# Walking a nanobody along the RNA polymerase alpha C-terminal domain

The target is the bacterial RNA polymerase alpha subunit C-terminal domain-containing protein.

Target sequence: MQASKPESEFLSLLAAPARRALEHNGITTLQRLSTYSEKDILQFHGMGPKSLPILRKALQENGLSFKS

Starting binder, a nanobody (VHH) numbered sequentially along its chain: QVQLVETGGGLVQAGGSLRLSCAASGRSLRNLVIAWFRQAPGTEREFVALILRLGTAIYADSVKGRFVISRDNDKNMAYLQMNSLKSEDTAIYYCGAVEGIPIDDVGKTDAYDYWGQGTQVTVSS

Modelled complex:
Amino acid sequence: MQASKPESEFLSLLAAPARRALEHNGITTLQRLSTYSEKDILQFHGMGPKSLPILRKALQENGLSFKS
Amino acid sequence: QVQLVETGGGLVQAGGSLRLSCAASGRSLRNLVIAWFRQAPGTEREFVALILRLGTAIYADSVKGRFVISRDNDKNMAYLQMNSLKSEDTAIYYCGAVEGIPIDDVGKTDAYDYWGQGTQVTVSS
């Protein structure tokens, strides 16, 4: 597993169910995450609304945002 | 509020190189995504390259391998190194900036909040 790469470091900030939800859907980089809306992310099994502020902050630190 | 000023444009022969600079004033660039766009006469402004806050760069297919975007947050500058220039690269080059951008919107001019006045690049054959 390559989760320690800088572009995937944000995954370590999530609770395990949310991390697994993103990994199962192939979302292991912030660039890939930025192709989704917050609504889309919340529809993944294991993804709760408490993860959204963490993901928003991770995107913002790189200058990215969720899809509108 | 940030003001952007592009410099470094000019006349260059095909195959040559040119380095554009985007100088920012009013606030730090470190919290901004910086992009270069260009516009030839009779066309819409088109995406060339951007650099994210932490240094990841994205390029249009037409310039990959020839152009390099960079930033120097300490000097409040961004740069576009243009190598192997072609007549098709002739355009006015603009730097643009925004605090945050969805990845699919990087090529859209309306996604950027700040623009410079542009600098002309002319590539002669």

Nothing here was measured: the structures are modelled, and each verdict on binding is computed from how a structure prediction model scored the interface.

## Trial 1: L54F/T56M

Here is the call for L54F/T56M, two mutations in the binder's CDR2: predicted binding was sharply down. In the starting design, Leu54 lay against the target's Glu61 and Asn62, while Thr56 only grazed Gln31. Phe54 kept Asn62 but let go of Glu61, and Met56 made fuller contact with Gln31. Nearby, binder residue Arg53 lost a backbone hydrogen bond to Asn62. Perhaps the bulky phenylalanine ring disturbed its neighbors, though the two mutations can't be separated. The start remained the best design so far.

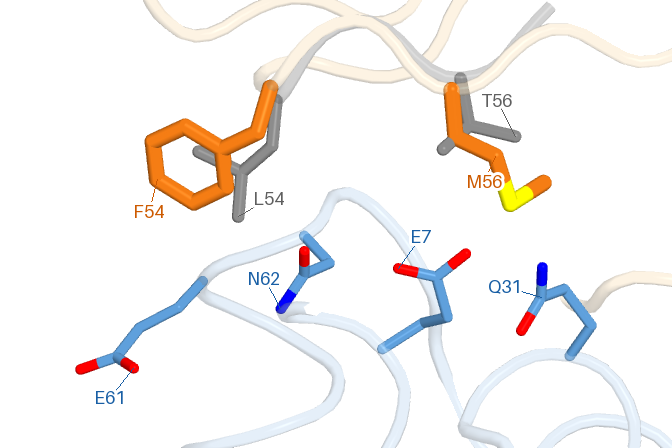
Close-up of L54F/T56M with the old side chains in gray, the new ones in orange, and target residues Glu7, Gln31, Glu61 and Asn62 in blue. These views use one predicted model apiece and draw its polar contacts as dashes; the description keeps to bonds found in a majority of the models.

## Trial 2: L52F/P102T/I103G

With L52F/P102T/I103G in place, the binder was predicted to fall far short of the best design so far. Leu52, in CDR2, had touched the target's Asn62 and Leu64. In CDR3, Pro102 had rested on Phe66, and Ile103 had reached Gln31, Ser34, Thr35 and Leu64. The model could not place any of the three replacements with confidence. One likely factor is that glycine has no side chain with which to replace isoleucine's broad nonpolar contact, but the trial does not isolate it. The best design so far was unchanged.

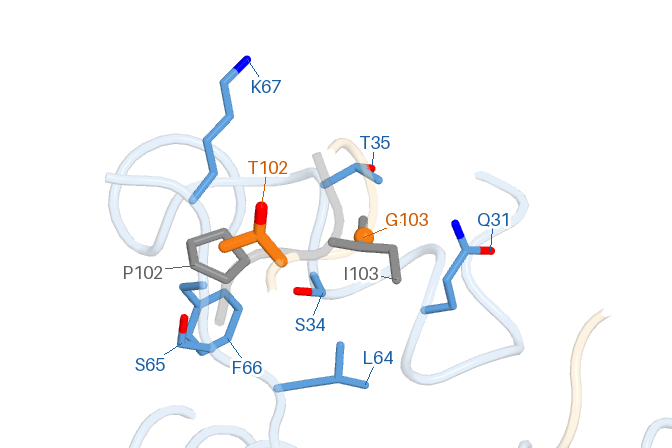
Close-up of P102T and I103G, with target residues Gln31, Ser34, Thr35, Leu64, Ser65, Phe66 and Lys67.

## Trial 3: I101V/P102V

Next to the best design so far, the I101V/P102V variant was predicted to bind much worse. These neighbors sit in CDR3. Ile101 had worked through its backbone, hydrogen bonding to the backbones of the target's Gly63 and Ser65, while Pro102 had covered Phe66. Neither valine was positioned confidently. Valine is nonpolar like the residues it replaced, so lost greasiness is an unlikely explanation; the contacts do not supply a better one. The start was kept.

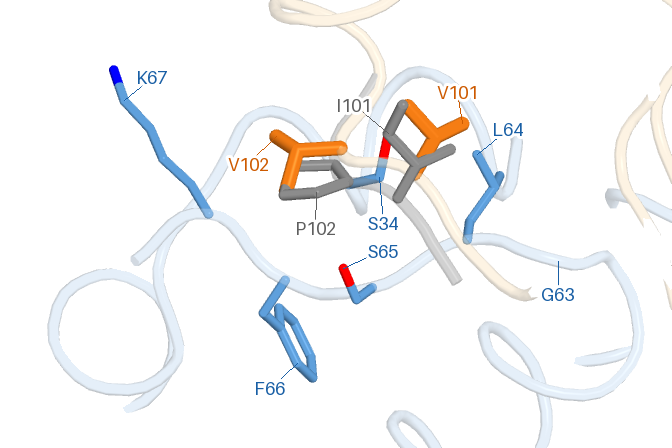
Close-up of I101V/P102V, with target residues Ser34, Gly63, Leu64, Ser65, Phe66 and Lys67.

## Trial 4: D104S

Here is the call for D104S, a single mutation in CDR3: predicted binding was down, by a plain margin. Asp104 had made only glancing contact with the target's Thr35, and Ser104 made an equally slight one with Lys67. Swapping one faint touch for another does not account for the result. The mutation also removed a negative charge, but no charge pairing with the target was seen before it. The best design so far stayed as it was.

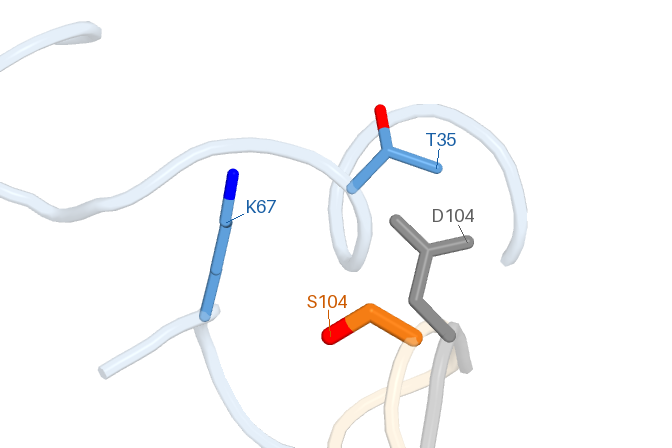
Close-up of D104S, with target residues Thr35 and Lys67.

## Trial 5: L52V/D104E

With L52V/D104E in place, the binder was predicted to underperform the best design so far by a wide margin. Leu52 had touched the target's Asn62 and Leu64 from CDR2; Asp104 had brushed Thr35 from CDR3. Both new residues were left without a trustworthy position. Valine is shorter than leucine and may have filled the space beside Leu64 less well, but glutamate changed at the same time, so the loss belongs to the pair. Neither mutation was carried forward.

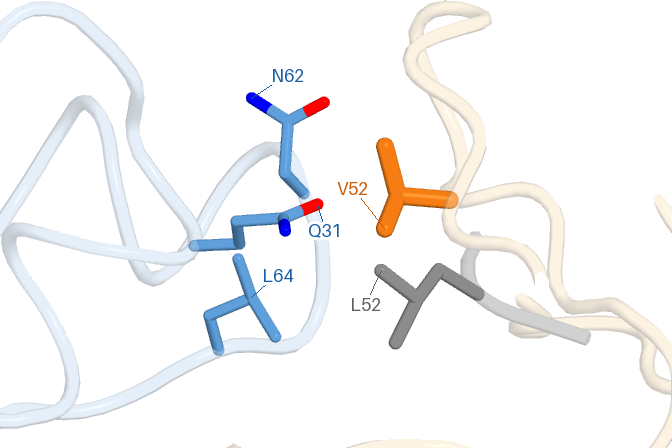
Close-up of L52V, with target residues Gln31, Asn62 and Leu64.

## Trial 6: G100M

Next to the best design so far, the G100M variant was predicted to bind better. Gly100, in CDR3, had barely met the target's Gly63 and Ser65. Met100 settled against Gln60 and Gly63 instead. The probable reason is simple: glycine has no side chain to offer, and methionine supplies a long, nonpolar one. Because this was the only mutation, the predicted gain can be assigned to it. G100M became part of the best design so far.

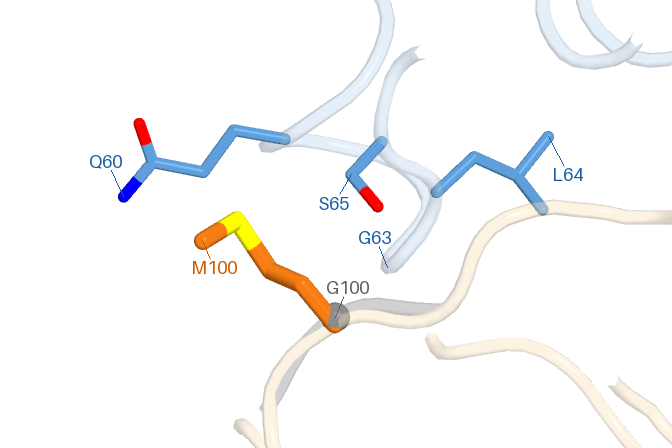
Close-up of G100M, with target residues Gln60, Gly63, Leu64 and Ser65.

## Trial 7: R53L/L54R/V106I

Here is the call for R53L/L54R/V106I: predicted binding was up. In CDR2, Arg53 had used its side chain to hydrogen bond to the backbone of the target's Gln60. Leu53 gave that up, but kept the backbone-to-backbone bond with Asn62 and touched Glu61, Asn62 and Gly63. Next door, Arg54 formed a salt bridge with Glu61, and its backbone hydrogen bonded to Asn62. In CDR3, residue 106 had no steady contact before or after, while Met100 gained one with Ser65.

Pairing positive Arg54 with negative Glu61 is a reasonable explanation, though the three mutations arrived together. All three were carried forward.

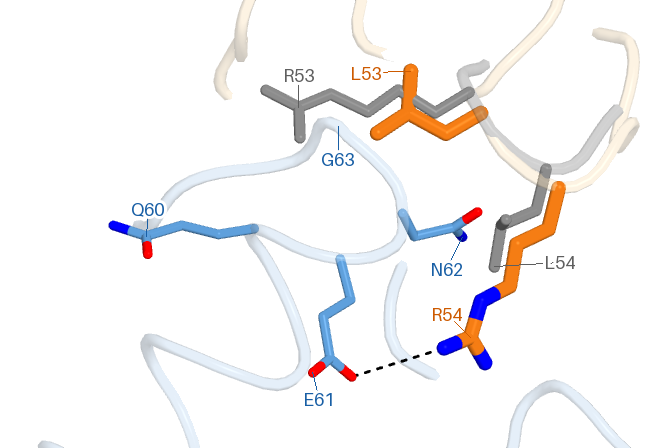
Close-up of R53L/L54R, with target residues Gln60, Glu61, Asn62 and Gly63.

## Trial 8: V33Y/L52M/D104S

With V33Y/L52M/D104S in place, the binder was predicted to do far worse than the best design so far. Val33, in CDR1, had sat on the target's Gly63; Leu52 had touched Asn62 and Leu64; Asp104 had skimmed Thr35. None of the new side chains received a confident placement. Tyrosine is much larger than valine and may have crowded the area around Gly63. D104S had already been predicted to weaken binding alone, but by less than this. The best design so far held.

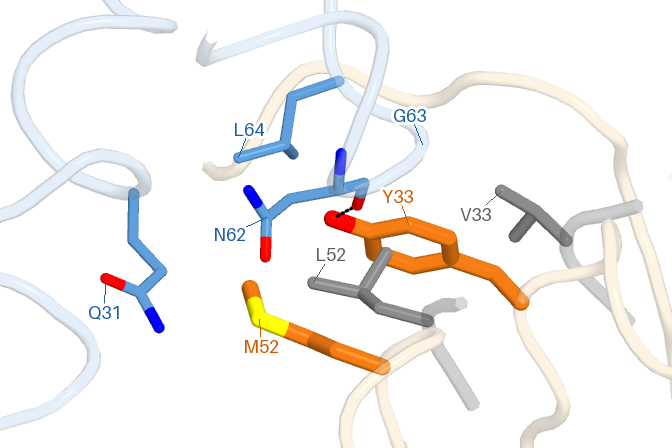
Close-up of V33Y/L52M, with target residues Gln31, Asn62, Gly63 and Leu64.

## Trial 9: P102Q

Next to the best design so far, the P102Q variant was predicted to bind far worse, and this time one mutation bears the whole effect. Pro102 had lain against the target's Phe66 and Lys67. Gln102 kept Lys67 but lost Phe66. Met100 picked up Leu64, yet the backbone hydrogen bond from Arg54 to Asn62 disappeared. Polar glutamine is probably a poorer partner for an aromatic ring than proline is. Pro102 was retained.

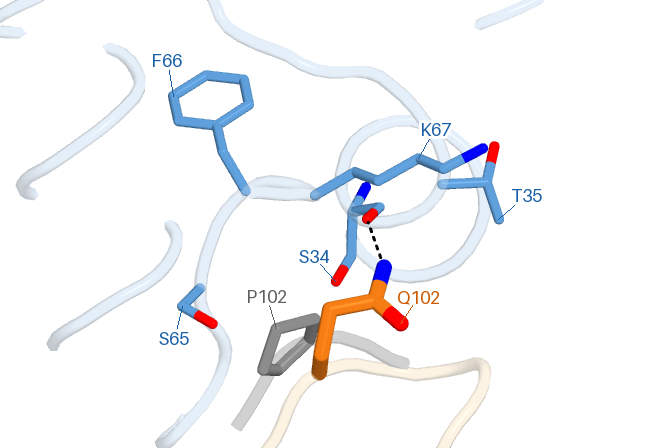
Close-up of P102Q, with target residues Ser34, Thr35, Ser65, Phe66 and Lys67.

## Trial 10: L53G/I103T/D104P

Here is the call for L53G/I103T/D104P: predicted binding was heavily down. Gly53 lost all steady contact with the target, including the backbone bond to Asn62. Thr103 kept its backbone hydrogen bond to Ser34, and its side chain added bonds to Ser34 and to the backbone of Gln31, but it no longer touched Leu64. Pro104 rested on Thr35. Leu52 and Arg54 also lost contacts with Asn62. Removing the side chain at 53 probably hurt, though its share is unknown. The best design so far was unchanged.

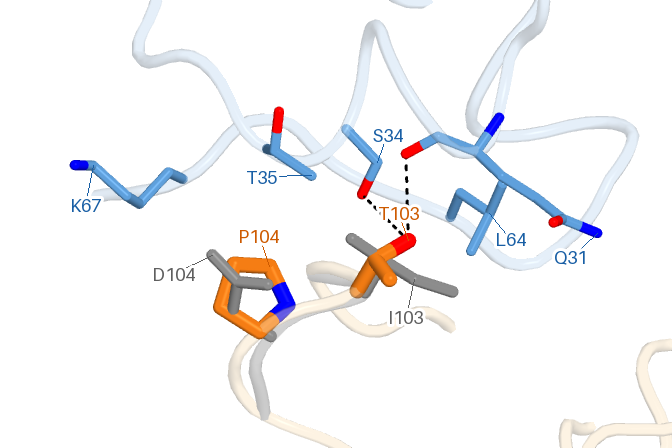
Close-up of I103T/D104P, with target residues Gln31, Ser34, Thr35, Leu64 and Lys67.

## Trial 11: I58V/M100P/P102S

With I58V/M100P/P102S in place, the binder was predicted to trail the best design so far by a large margin. In CDR2, Ile58 had only grazed the target's Gln31, and Val58 had no steady contact. Pro100 touched Leu64 and Ser65, but not Gln60 or Gly63 as Met100 had. Ser102 gained hydrogen bonds to Ser34 and Ser65 while losing Phe66 and Lys67. Small, polar serine may be a weak substitute for proline beside Phe66, but the mutations remain entangled. None was kept.

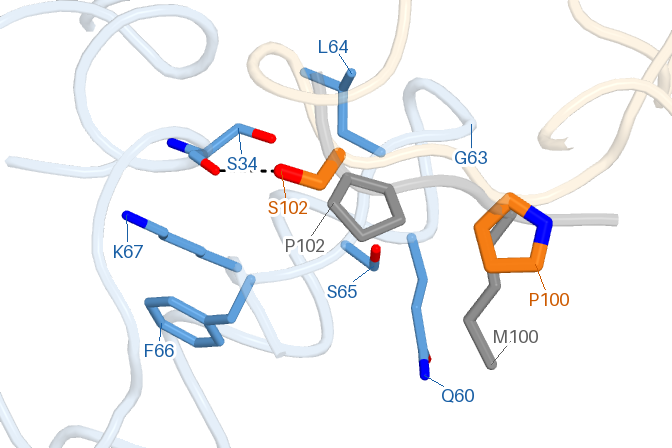
Close-up of M100P/P102S, with target residues Ser34, Gln60, Gly63, Leu64, Ser65, Phe66 and Lys67.

## Trial 12: E99K/M100G/I103E

Next to the best design so far, the E99K/M100G/I103E variant was predicted to bind much worse. All three positions are in CDR3. Glu99 had just brushed the target's Gly63, Met100 had covered Gln60, Gly63 and Ser65, and Ile103 had touched Gln31, Ser34, Thr35 and Leu64. The model was unsure where any replacement sat. A charged glutamate is a likely mismatch for nonpolar Leu64, though this trial cannot single it out. The best design so far stood.

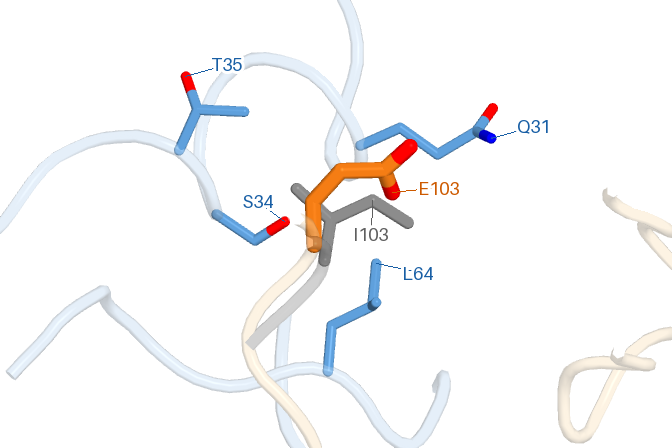
Close-up of I103E, with target residues Gln31, Ser34, Thr35 and Leu64.

## Trial 13: R54L/M100G/I103V

Here is the call for R54L/M100G/I103V: predicted binding was down, plainly rather than drastically. The first two mutations restored the starting residues. Leu54 still touched the target's Asn62, but the salt bridge with Glu61 was gone, and Gly100 barely met Gly63 and Ser65. Val103 kept Ser34, Thr35 and its backbone bond to Ser34, but lost Gln31 and Leu64. The missing charge pair and the smaller side chains may all have contributed. Arg54, Met100 and Ile103 stayed.

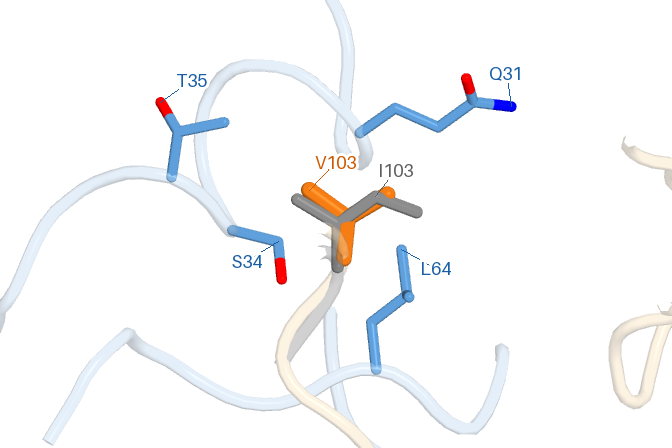
Close-up of I103V, with target residues Gln31, Ser34, Thr35 and Leu64.

## Trial 14: I103T

With I103T in place, the binder was predicted to underperform the best design so far, by a plain margin. Thr103 kept the backbone hydrogen bond to the target's Ser34, and its side chain bonded to Ser34 and to the backbone of Gln31. It lost Ile103's contact with Leu64, and both Leu52 and Arg54 lost contacts with Asn62. Extra hydrogen bonds evidently did not compensate in the model, perhaps because threonine is smaller and more polar than isoleucine. Ile103 was kept.

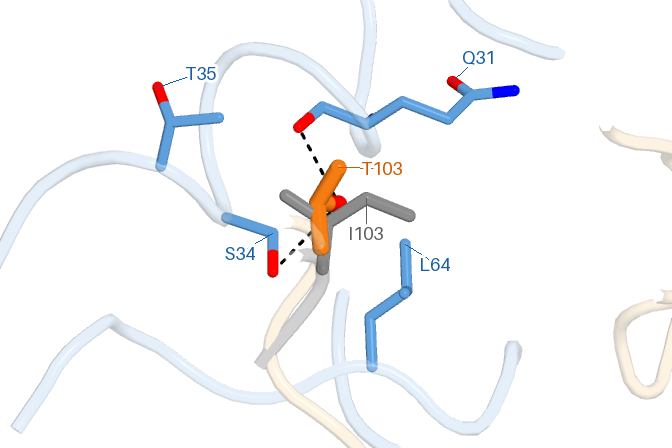
Close-up of I103T, with target residues Gln31, Ser34, Thr35 and Leu64.

## Trial 15: M100T/D104L

Next to the best design so far, the M100T/D104L variant was predicted to bind better. Thr100 held on to the target's Gln60 and Gly63 but gave up Ser65. Leu104 made a firm contact with Thr35, where Asp104 had made a faint one. Leucine's larger nonpolar side chain may explain that added contact, but the two mutations were not tested apart. Both entered the best design so far.

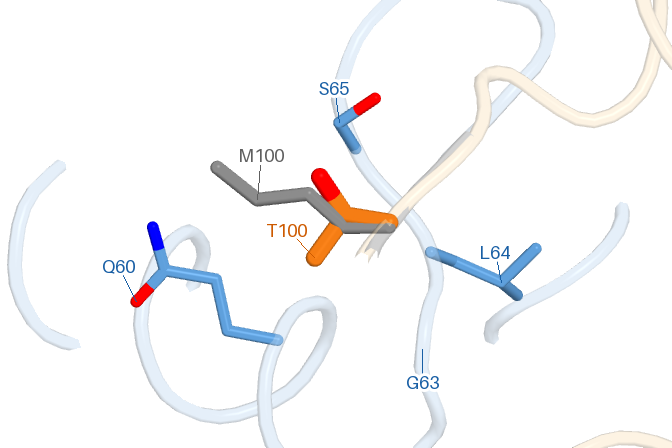
Close-up of M100T, with target residues Gln60, Gly63, Leu64 and Ser65.

## Trial 16: L53I/P102Y

Here is the call for L53I/P102Y: predicted binding was far down. Locally, the contacts looked richer. Ile53 kept its backbone bond to the target's Asn62 and added Glu61, while Tyr102 touched Ser34, Thr35, Phe66 and Lys67. Elsewhere, Leu52 and Arg54 lost contacts with Asn62, and Thr100 exchanged Gln60 for Ser65. Tyrosine's bulk may have shifted its neighbors, but the contacts do not settle the matter. Neither mutation was kept.

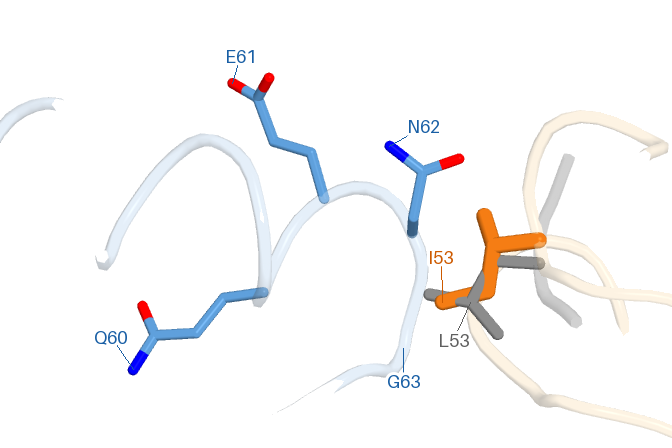
Close-up of L53I, with target residues Gln60, Glu61, Asn62 and Gly63.

## The final design

The overall best is the design from trial 15. It differs from the start by R53L, L54R, G100T, D104L and V106I, and is predicted to bind far better than the start.

Final binder sequence: QVQLVETGGGLVQAGGSLRLSCAASGRSLRNLVIAWFRQAPGTEREFVALILLRGTAIYADSVKGRFVISRDNDKNMAYLQMNSLKSEDTAIYYCGAVETIPILDIGKTDAYDYWGQGTQVTVSS

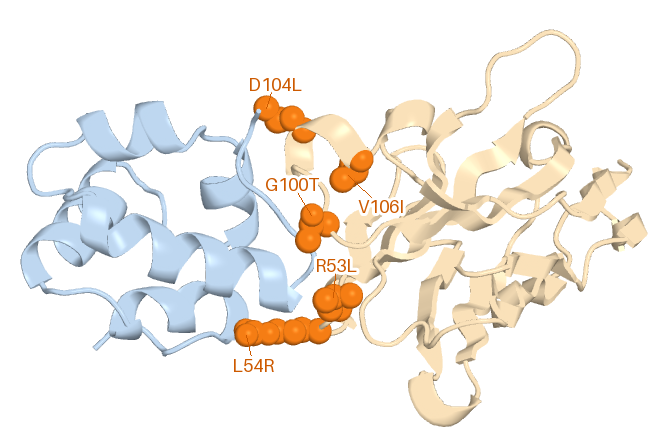
The whole final complex, with the target in pale blue, the binder in pale orange, and the side chains that differ from the start as orange spheres.

## What this target wants from a binder

The predictions favor a mostly nonpolar surface with one well-placed positive charge. In CDR3, Ile103 spans the target's Gln31, Ser34, Thr35 and Leu64. Threonine alone weakened predicted binding there despite added hydrogen bonds; valine, glycine and glutamate appeared only in losing combinations. Pro102 belongs against Phe66. Glutamine alone was costly, and no other replacement fared well in company, even tyrosine, which kept the Phe66 contact.

Position 100 favors a side chain over bare glycine: methionine helped alone, and threonine did well alongside D104L. At 104, leucine is promising but untested by itself, while serine alone was unfavorable. Ile101 contributes backbone bonds to Gly63 and Ser65, and its one replacement was never isolated.

In CDR2, the predictions favor Leu52 near Asn62 and Leu64, Leu53 beside Asn62 and Gly63, and Arg54 opposite Glu61. The evidence for all three comes from combined mutations. Val33, in CDR1, suits the space by Gly63, with the same caution.

The things to avoid are polar or charged replacements at 103, substitutions at Pro102, and judging a mutation only by the contacts it gains. Several variants gained local contacts while Arg54's backbone bond to Asn62 vanished, and each of those was predicted to bind worse.